# Stepwise mutation of a minibinder against acetolactate synthase

The target was acetolactate synthase from a Nitrososphaerales archaeon, possibly a single domain of the protein.

Target sequence: MAVTQISVFVENKPGRFAEISTRLERAKVKTLAFCIADAGDFGIIRLVVNRPELATKALKGFAESSIHVIATSITKKFSVSKIAVLLRSKKINIDYAYTSTKPIGGNPTLILRVDDIARTEKALKEKGAKVLVQEDLS

Starting binder: SFSEESLDEIVDSVFEKIEQLLEEKGGDLTPEDVVDVVMSLYRASGGVVSISYLLLKANPVIKKITSDPREVSDIMERIFYKLAEAKREIRNQ

Predicted starting complex, target first:
Amino acid sequence: MAVTQISVFVENKPGRFAEISTRLERAKVKTLAFCIADAGDFGIIRLVVNRPELATKALKGFAESSIHVIATSITKKFSVSKIAVLLRSKKINIDYAYTSTKPIGGNPTLILRVDDIARTEKALKEKGAKVLVQEDLS
Amino acid sequence: SFSEESLDEIVDSVFEKIEQLLEEKGGDLTPEDVVDVVMSLYRASGGVVSISYLLLKANPVIKKITSDPREVSDIMERIFYKLAEAKREIRNQ
């Protein structure tokens, strides 16, 4: 199953990220990657976690949405720039990107929001890049 | 002017009616309709209604209108950024 990103919509008030992080920790959910999109008084916290169904339960009371994202390993052969050039050659637009907080399976992981998951997976796999699935994030 | 409690009741009433229309299959509600309702509620309140509250009430409605998770995400982010912009406009008046 493709990797799930959870987006949580919050006002930028002191303690909101701490509250979310604490709820996930108490639910025994690991955060493998995150980023924050800032819009001044408000933010979107984007999370890739090992157990997205438990995360959604733990975050009850927040507006949220979930989508599939690409998670691909960063290696000597597949640097960030090489991945970006490959996707450009296939006319695949990257809406945004961020990285894992720690290596997954020994490698940093690039998280990509793209319109077409299946087409992007195919492009990466055809060149021998490792594309993670949700089950890889245990 | 409206109190916070009466504004919350108005928002709740609006979204309760929207959810009822969706369950009855009698409405041709689009995601754009929800965006318009949210923006109208926020601006009519003079920016007093909580953006977090509006997003929380709109979230389940949008999920009922479309089964496509990418569309849900795009619409939620669009509402989010439109509300943030509206707040800045009201603050600058």

All structures and binding effects described here were predicted by computation, and none was measured in an experiment.

## Step 1: L56I, E77R and K87F

With L56I, E77R and K87F, the modelled interface deteriorated relative to the starting design. Originally, binder Leu56 in helix 3 lay against target Phe62, while Glu77 and Lys87 in helix 4 formed salt bridges with the target's Arg46 and Asp41. The mutant could not be placed reliably, so its contacts were unknown. Losing both charge pairs was a plausible cause, although no mutation could be singled out.

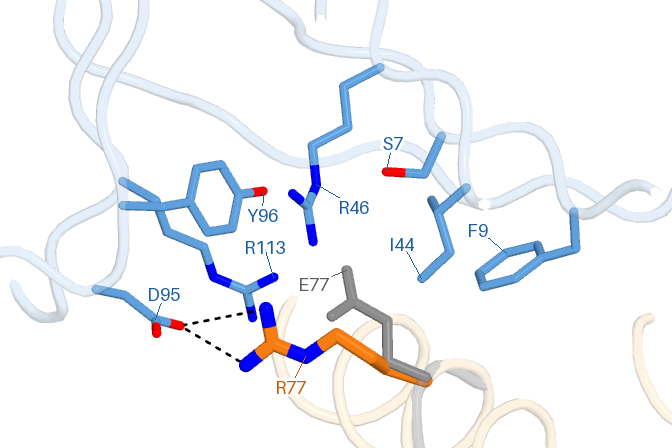
E77R near target Phe9, Ile44 and Arg46, with the old side chain in gray, the new one in orange and target residues in blue. The close-ups each come from a single predicted structure, whose polar contacts are dashed; the discussion ignores those that don't recur across predictions.

## Step 2: E77R, K87Q and R91M

Combining E77R, K87Q and R91M also made the modelled interface deteriorate, and the starting design was retained. Binder Lys87 and Arg91 had both paired with Asp41 in a target loop. No dependable binding arrangement emerged, perhaps because neutral replacements could not complement that acid and binder Arg77 would repel target Arg46.

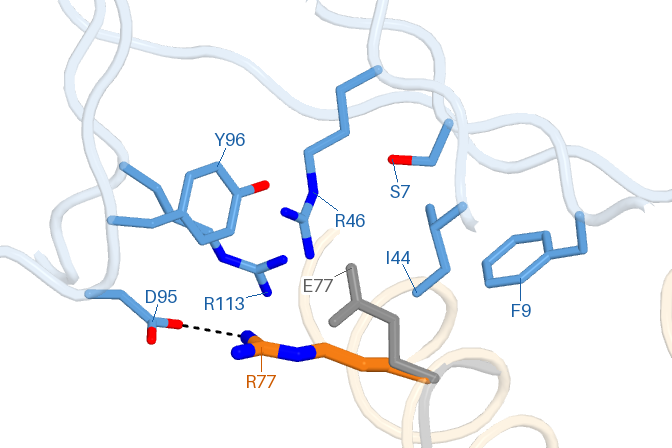
E77R among target Phe9, Ile44, Arg46 and Arg113.

## Step 3: V38A and I51G

The modelled interface improved with V38A and I51G, and this became the best design so far. Binder position 38, in helix 2, had no persistent contact with the target before or after. In helix 3, Ile51 had rested on target Phe42, whereas Gly51 made a backbone hydrogen bond to target Glu11. Binder Ser50 also bonded to Glu11, and Leu55 reached target Phe9, although some other helix 3 contacts were lost. Removing a branched side chain may have let the helix reseat, but the mutations were not tested separately.

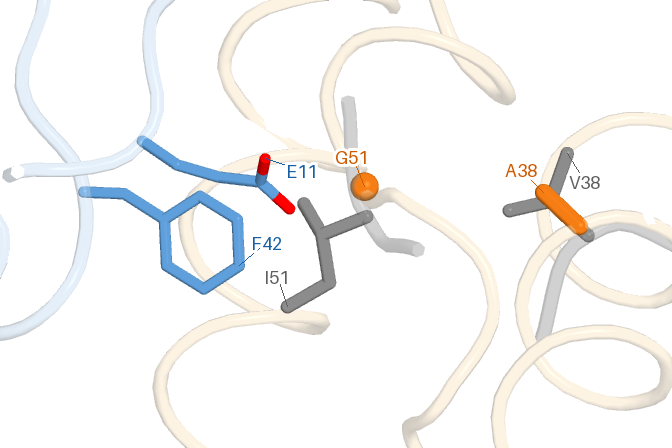
I51G and V38A, shown with target Glu11 and Phe42.

## Step 4: M76V and L83P

M76V and L83P together caused a severe deterioration of the modelled interface and were discarded. In helix 4, binder Met76 and Leu83 had covered the target's Phe9 and Phe42. The mutant's position on the target was uncertain. Valine has less reach than methionine, and proline disrupts helices, so either could have contributed.

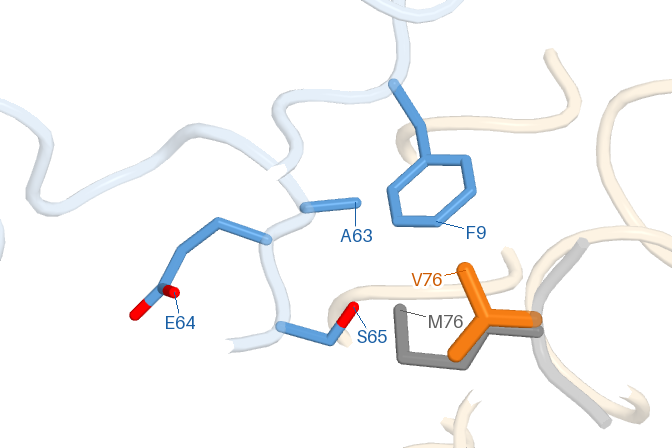
M76V, laid onto the earlier design's pose, beside target Phe9, Ala63, Glu64 and Ser65.

## Step 5: L56Y

Under L56Y alone, the modelled interface deteriorated. Binder Leu56 had touched Gly61 and Ala63 in a target loop, and tyrosine kept these contacts while adding Phe62. Meanwhile, binder Phe80 shifted from target Val10 to Ala39. The contacts did not explain the decline, and leucine stayed.

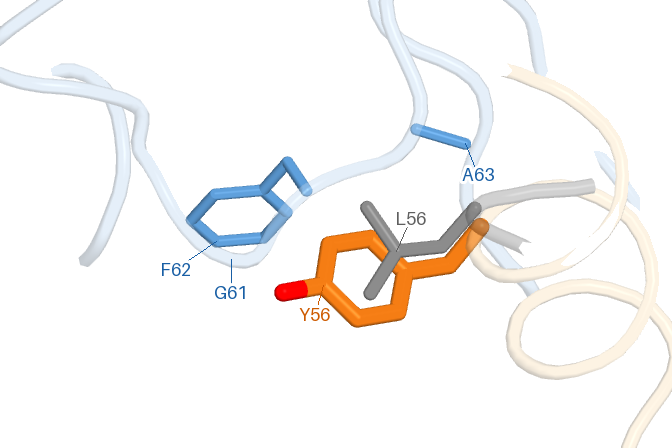
L56Y beside target Gly61, Phe62 and Ala63.

## Step 6: E77Q

The single mutation E77Q made the modelled interface deteriorate sharply. Like the glutamate, binder Gln77 lay against target Phe9 and Ile44, but its link to target Arg46 was a hydrogen bond rather than a salt bridge. Since the two side chains are nearly the same shape, the missing negative charge was the likeliest cause. Glu77 was kept.

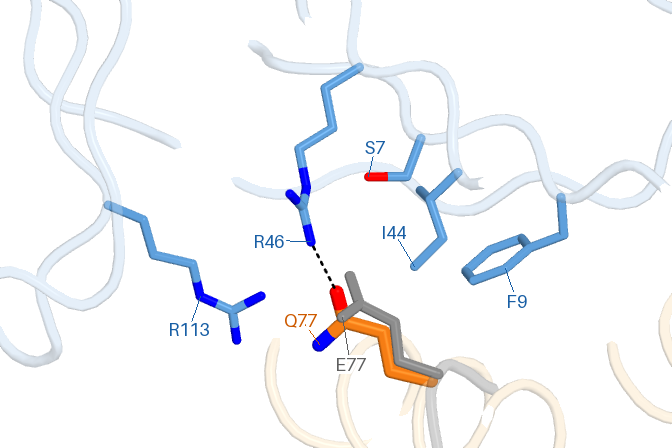
E77Q with target Phe9, Ile44 and Arg46.

## Step 7: Y42M, L55Q and E77Q

A large deterioration of the modelled interface followed Y42M, L55Q and E77Q, and none was adopted. Binder Tyr42, in helix 2, had grazed target Phe42, whereas methionine made no lasting contact. Binder Gln55 still met target Phe9, but brought a polar amide to an aromatic surface. Binder Gln77 again only hydrogen-bonded to target Arg46, and now lost its packing too. Step 6 suggested that E77Q could account for much of the decline.

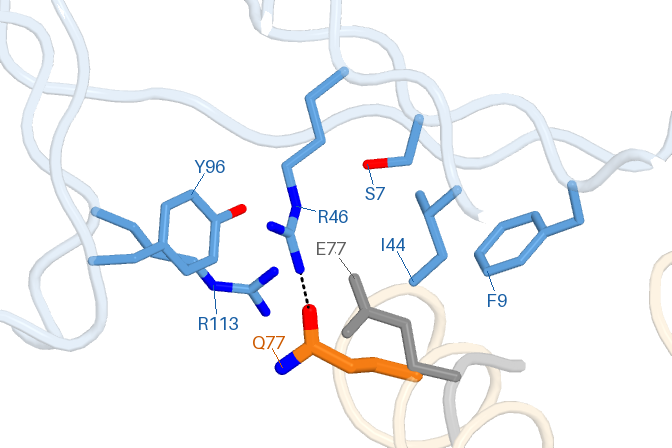
E77Q in the triple mutant, near target Phe9, Ile44 and Arg46.

## Step 8: Y42R

With Y42R, the modelled interface deteriorated greatly against the best design so far. Binder Tyr42 had only brushed target Phe42, and arginine made similarly faint contact with Phe42 and Glu11. These contacts could not account for the loss. Tyrosine, which was retained, may instead have supported the binder's own fold.

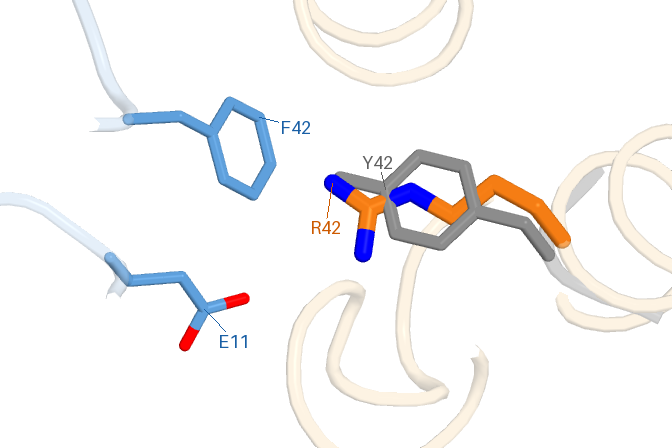
Binder mutation Y42R near target Glu11 and Phe42.

## Step 9: L55S

L55S was rejected after the modelled interface deteriorated markedly. Binder Leu55 had packed from helix 3 onto Phe9 in a target strand, and the serine mutant found no convincing placement. A small polar side chain probably could not replace leucine's hydrophobic cover of that ring.

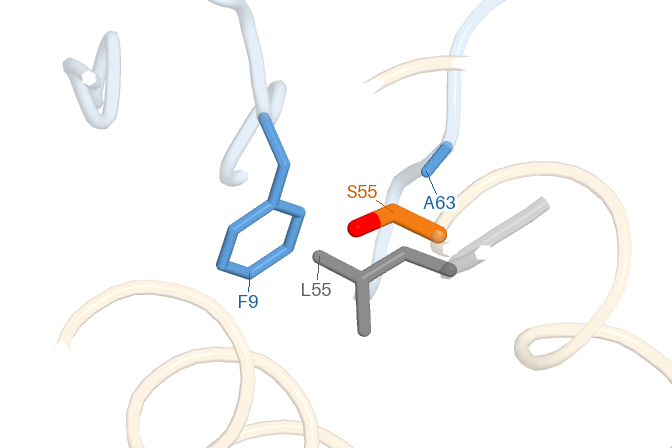
L55S beside target Phe9 and Ala63.

## Step 10: L83W, K87E and R91K

The modelled interface deteriorated steeply with L83W, K87E and R91K, leaving the step 3 design in place. Binder Leu83 and Lys87 had touched target Phe42, and Lys87 and Arg91 had met target Asp41. The new complex was too uncertain to interpret. Glutamate near Asp41 could have been repulsive and tryptophan could have crowded Phe42, but these effects were not separated.

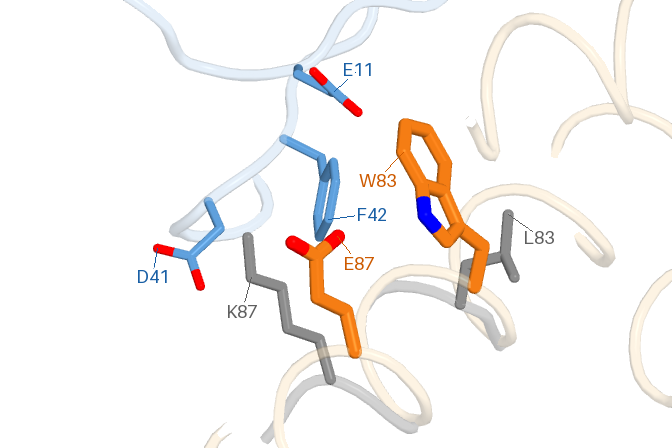
K87E and L83W near target Glu11, Asp41 and Phe42.

## Step 11: E77T and L83W

Pairing E77T with L83W made the modelled interface deteriorate, so neither was kept. Binder Thr77 retained target Ile44 but lost Phe9 and the salt bridge to Arg46. Binder Trp83 extended from target Phe42 to Glu11, and Arg88 gained a salt bridge to target Asp41. These additions apparently did not offset the losses, consistent with the importance of the charge at binder position 77.

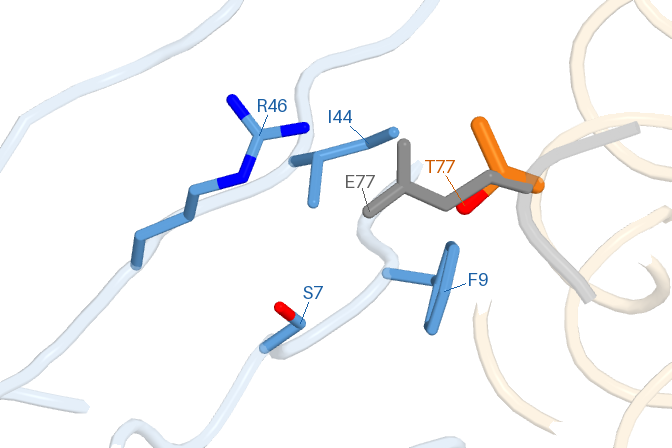
E77T with target Phe9, Ile44 and Arg46.

## Step 12: G51M

G51M improved the modelled interface and gave a new best design so far. Binder Met51 preserved glycine's backbone hydrogen bond to target Glu11 and added packing against the target's Phe9, Val10, Glu11 and Phe42. Binder Leu83 lost touch with target Phe42. Flexible and unbranched, methionine seemed able to fill this space while allowing a backbone bond that the original isoleucine had lacked.

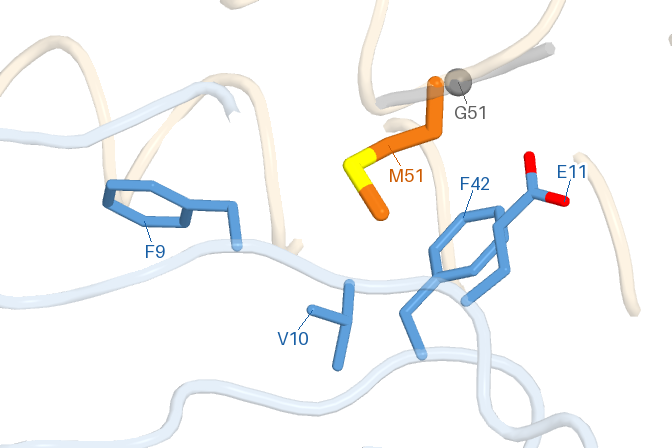
G51M among target Phe9, Val10, Glu11 and Phe42.

## Step 13: V61L, S73D and K87R

When V61L, S73D and K87R were introduced, the modelled interface deteriorated, and the step 12 design was retained. Binder position 61, in helix 3, remained without stable target contact. In helix 4, Ser73 had scarcely reached the target, whereas Asp73 hydrogen-bonded to the target's Ser7 and Ser65 and formed a salt bridge with Arg113. Binder Arg87 gained a salt bridge to target Asp41 but left Phe42. Binder Met51 lost target Phe9, Val10 and its backbone bond to Glu11, which may have outweighed the gains.

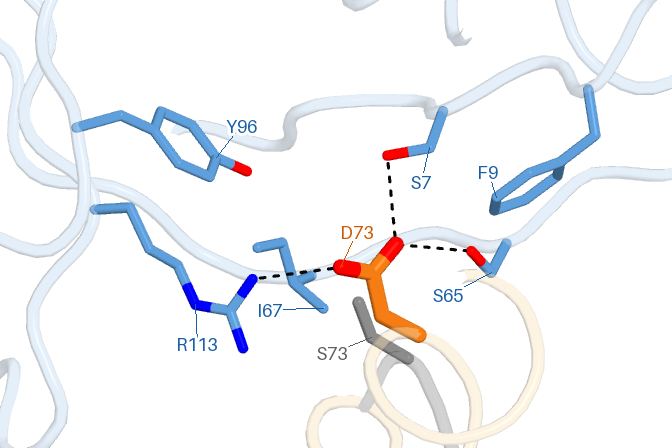
S73D near target Ser7, Ser65, Ile67 and Arg113.

## Step 14: F80W

F80W produced a large deterioration of the modelled interface and was dropped. Binder Phe80, in helix 4, had sat among the target's Phe9, Ala39, Phe42, Gly43 and Ile44. Tryptophan reached target Val10 and Glu11 and hydrogen-bonded to the Gly43 backbone, while binder Met51 lost the same contacts as in step 13. The larger ring probably competed with the methionine for space.

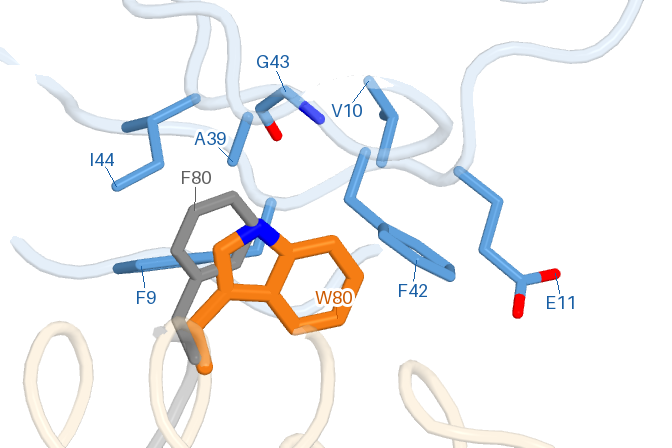
F80W among target Phe9, Val10, Glu11, Phe42, Gly43 and Ile44.

## Step 15: L55H, P69H and R88E

The modelled interface deteriorated heavily with L55H, P69H and R88E, and all were set aside. Binder His55 kept target Phe9 and added Phe42, but was more polar than leucine. In helix 4, His69 only skimmed target Ser66 and Ile67, as proline had, and Glu88 lost arginine's hydrogen bond to the target Ala39 backbone. Binder Met51 again lost packing and its backbone bond. No single cause could be assigned.

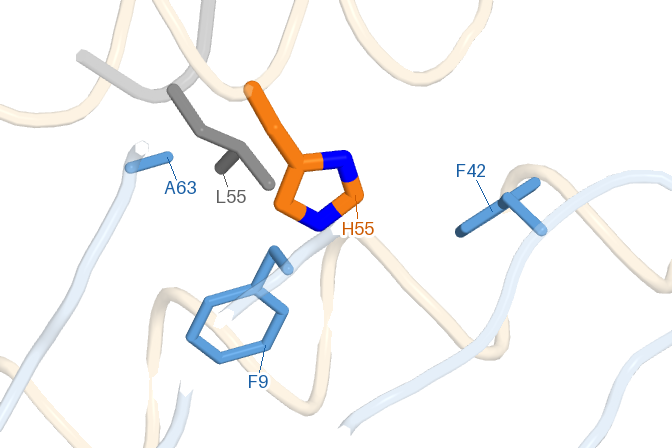
L55H beside target Phe9, Phe42 and Ala63.

## Step 16: M51G, S73D and F80V

With M51G, S73D and F80V, the modelled interface improved greatly, and all three were kept. Binder Gly51 gave up methionine's packing and backbone bond, only grazing target Glu11 and Phe42. Binder Asp73 again engaged the target's Ser7, Ser65 and Arg113. Binder Val80 kept phenylalanine's partners except target Ala39, and Leu55 spread onto target Val10 and Phe42.

Smaller side chains at binder positions 51 and 80 may have let the helices settle together against the target. Credit belonged to the combination, since removing Met51 reversed an earlier gain and S73D had also appeared in a poorer design.

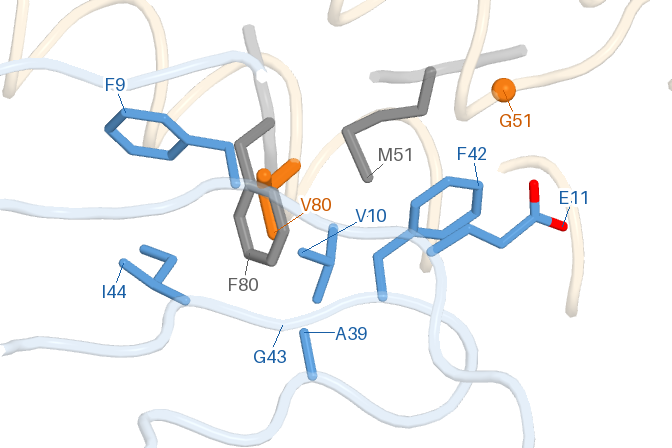
F80V and M51G with target Phe9, Val10, Glu11, Phe42, Gly43 and Ile44.

## The final design and what the predictions favor

The step 16 design was the best overall. It carried V38A, I51G, S73D and F80V, and its modelled interface was confidently predicted and greatly improved over the start.

Final binder: SFSEESLDEIVDSVFEKIEQLLEEKGGDLTPEDVVDVAMSLYRASGGVVSGSYLLLKANPVIKKITSDPREVDDIMERIVYKLAEAKREIRNQ

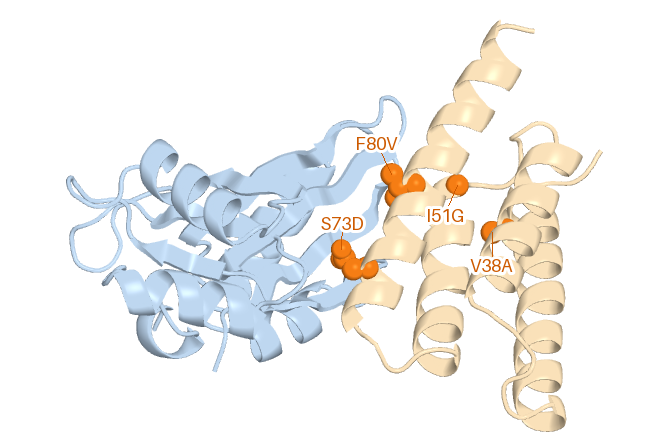
The final complex, with the target in pale blue, the binder in pale orange and side chains that differ from the start as orange spheres.

The predictions favored moderately sized hydrophobic side chains from helices 3 and 4 over the target's Phe9, Phe42 and Ile44. Binder Leu55, Met76, Val80 and Leu83 supplied this cover, while Leu56 met the target's Gly61 and Phe62. The best position 51 residue appeared to depend on its neighbors: methionine beat glycine alongside Phe80, but the best design paired glycine with Val80 and Asp73.

Around this patch, the predictions favored complementary charges. The clearest case was binder Glu77 opposite target Arg46. In the final model, binder Asp73 and Asp74 also paired with target Arg113, while binder Lys63, Arg70, Lys87 and Arg91 paired with target Glu64, Asp115, Glu11 and Asp41, respectively.

The changes to avoid, according to the predictions, were removing the negative charge at binder position 77, making Leu55 polar, enlarging position 56 to tyrosine or position 80 to tryptophan, and replacing binder Tyr42 with arginine. Removing positive charge near target Asp41 and placing proline within helix 4 were also suspect, although both were tested only in combinations.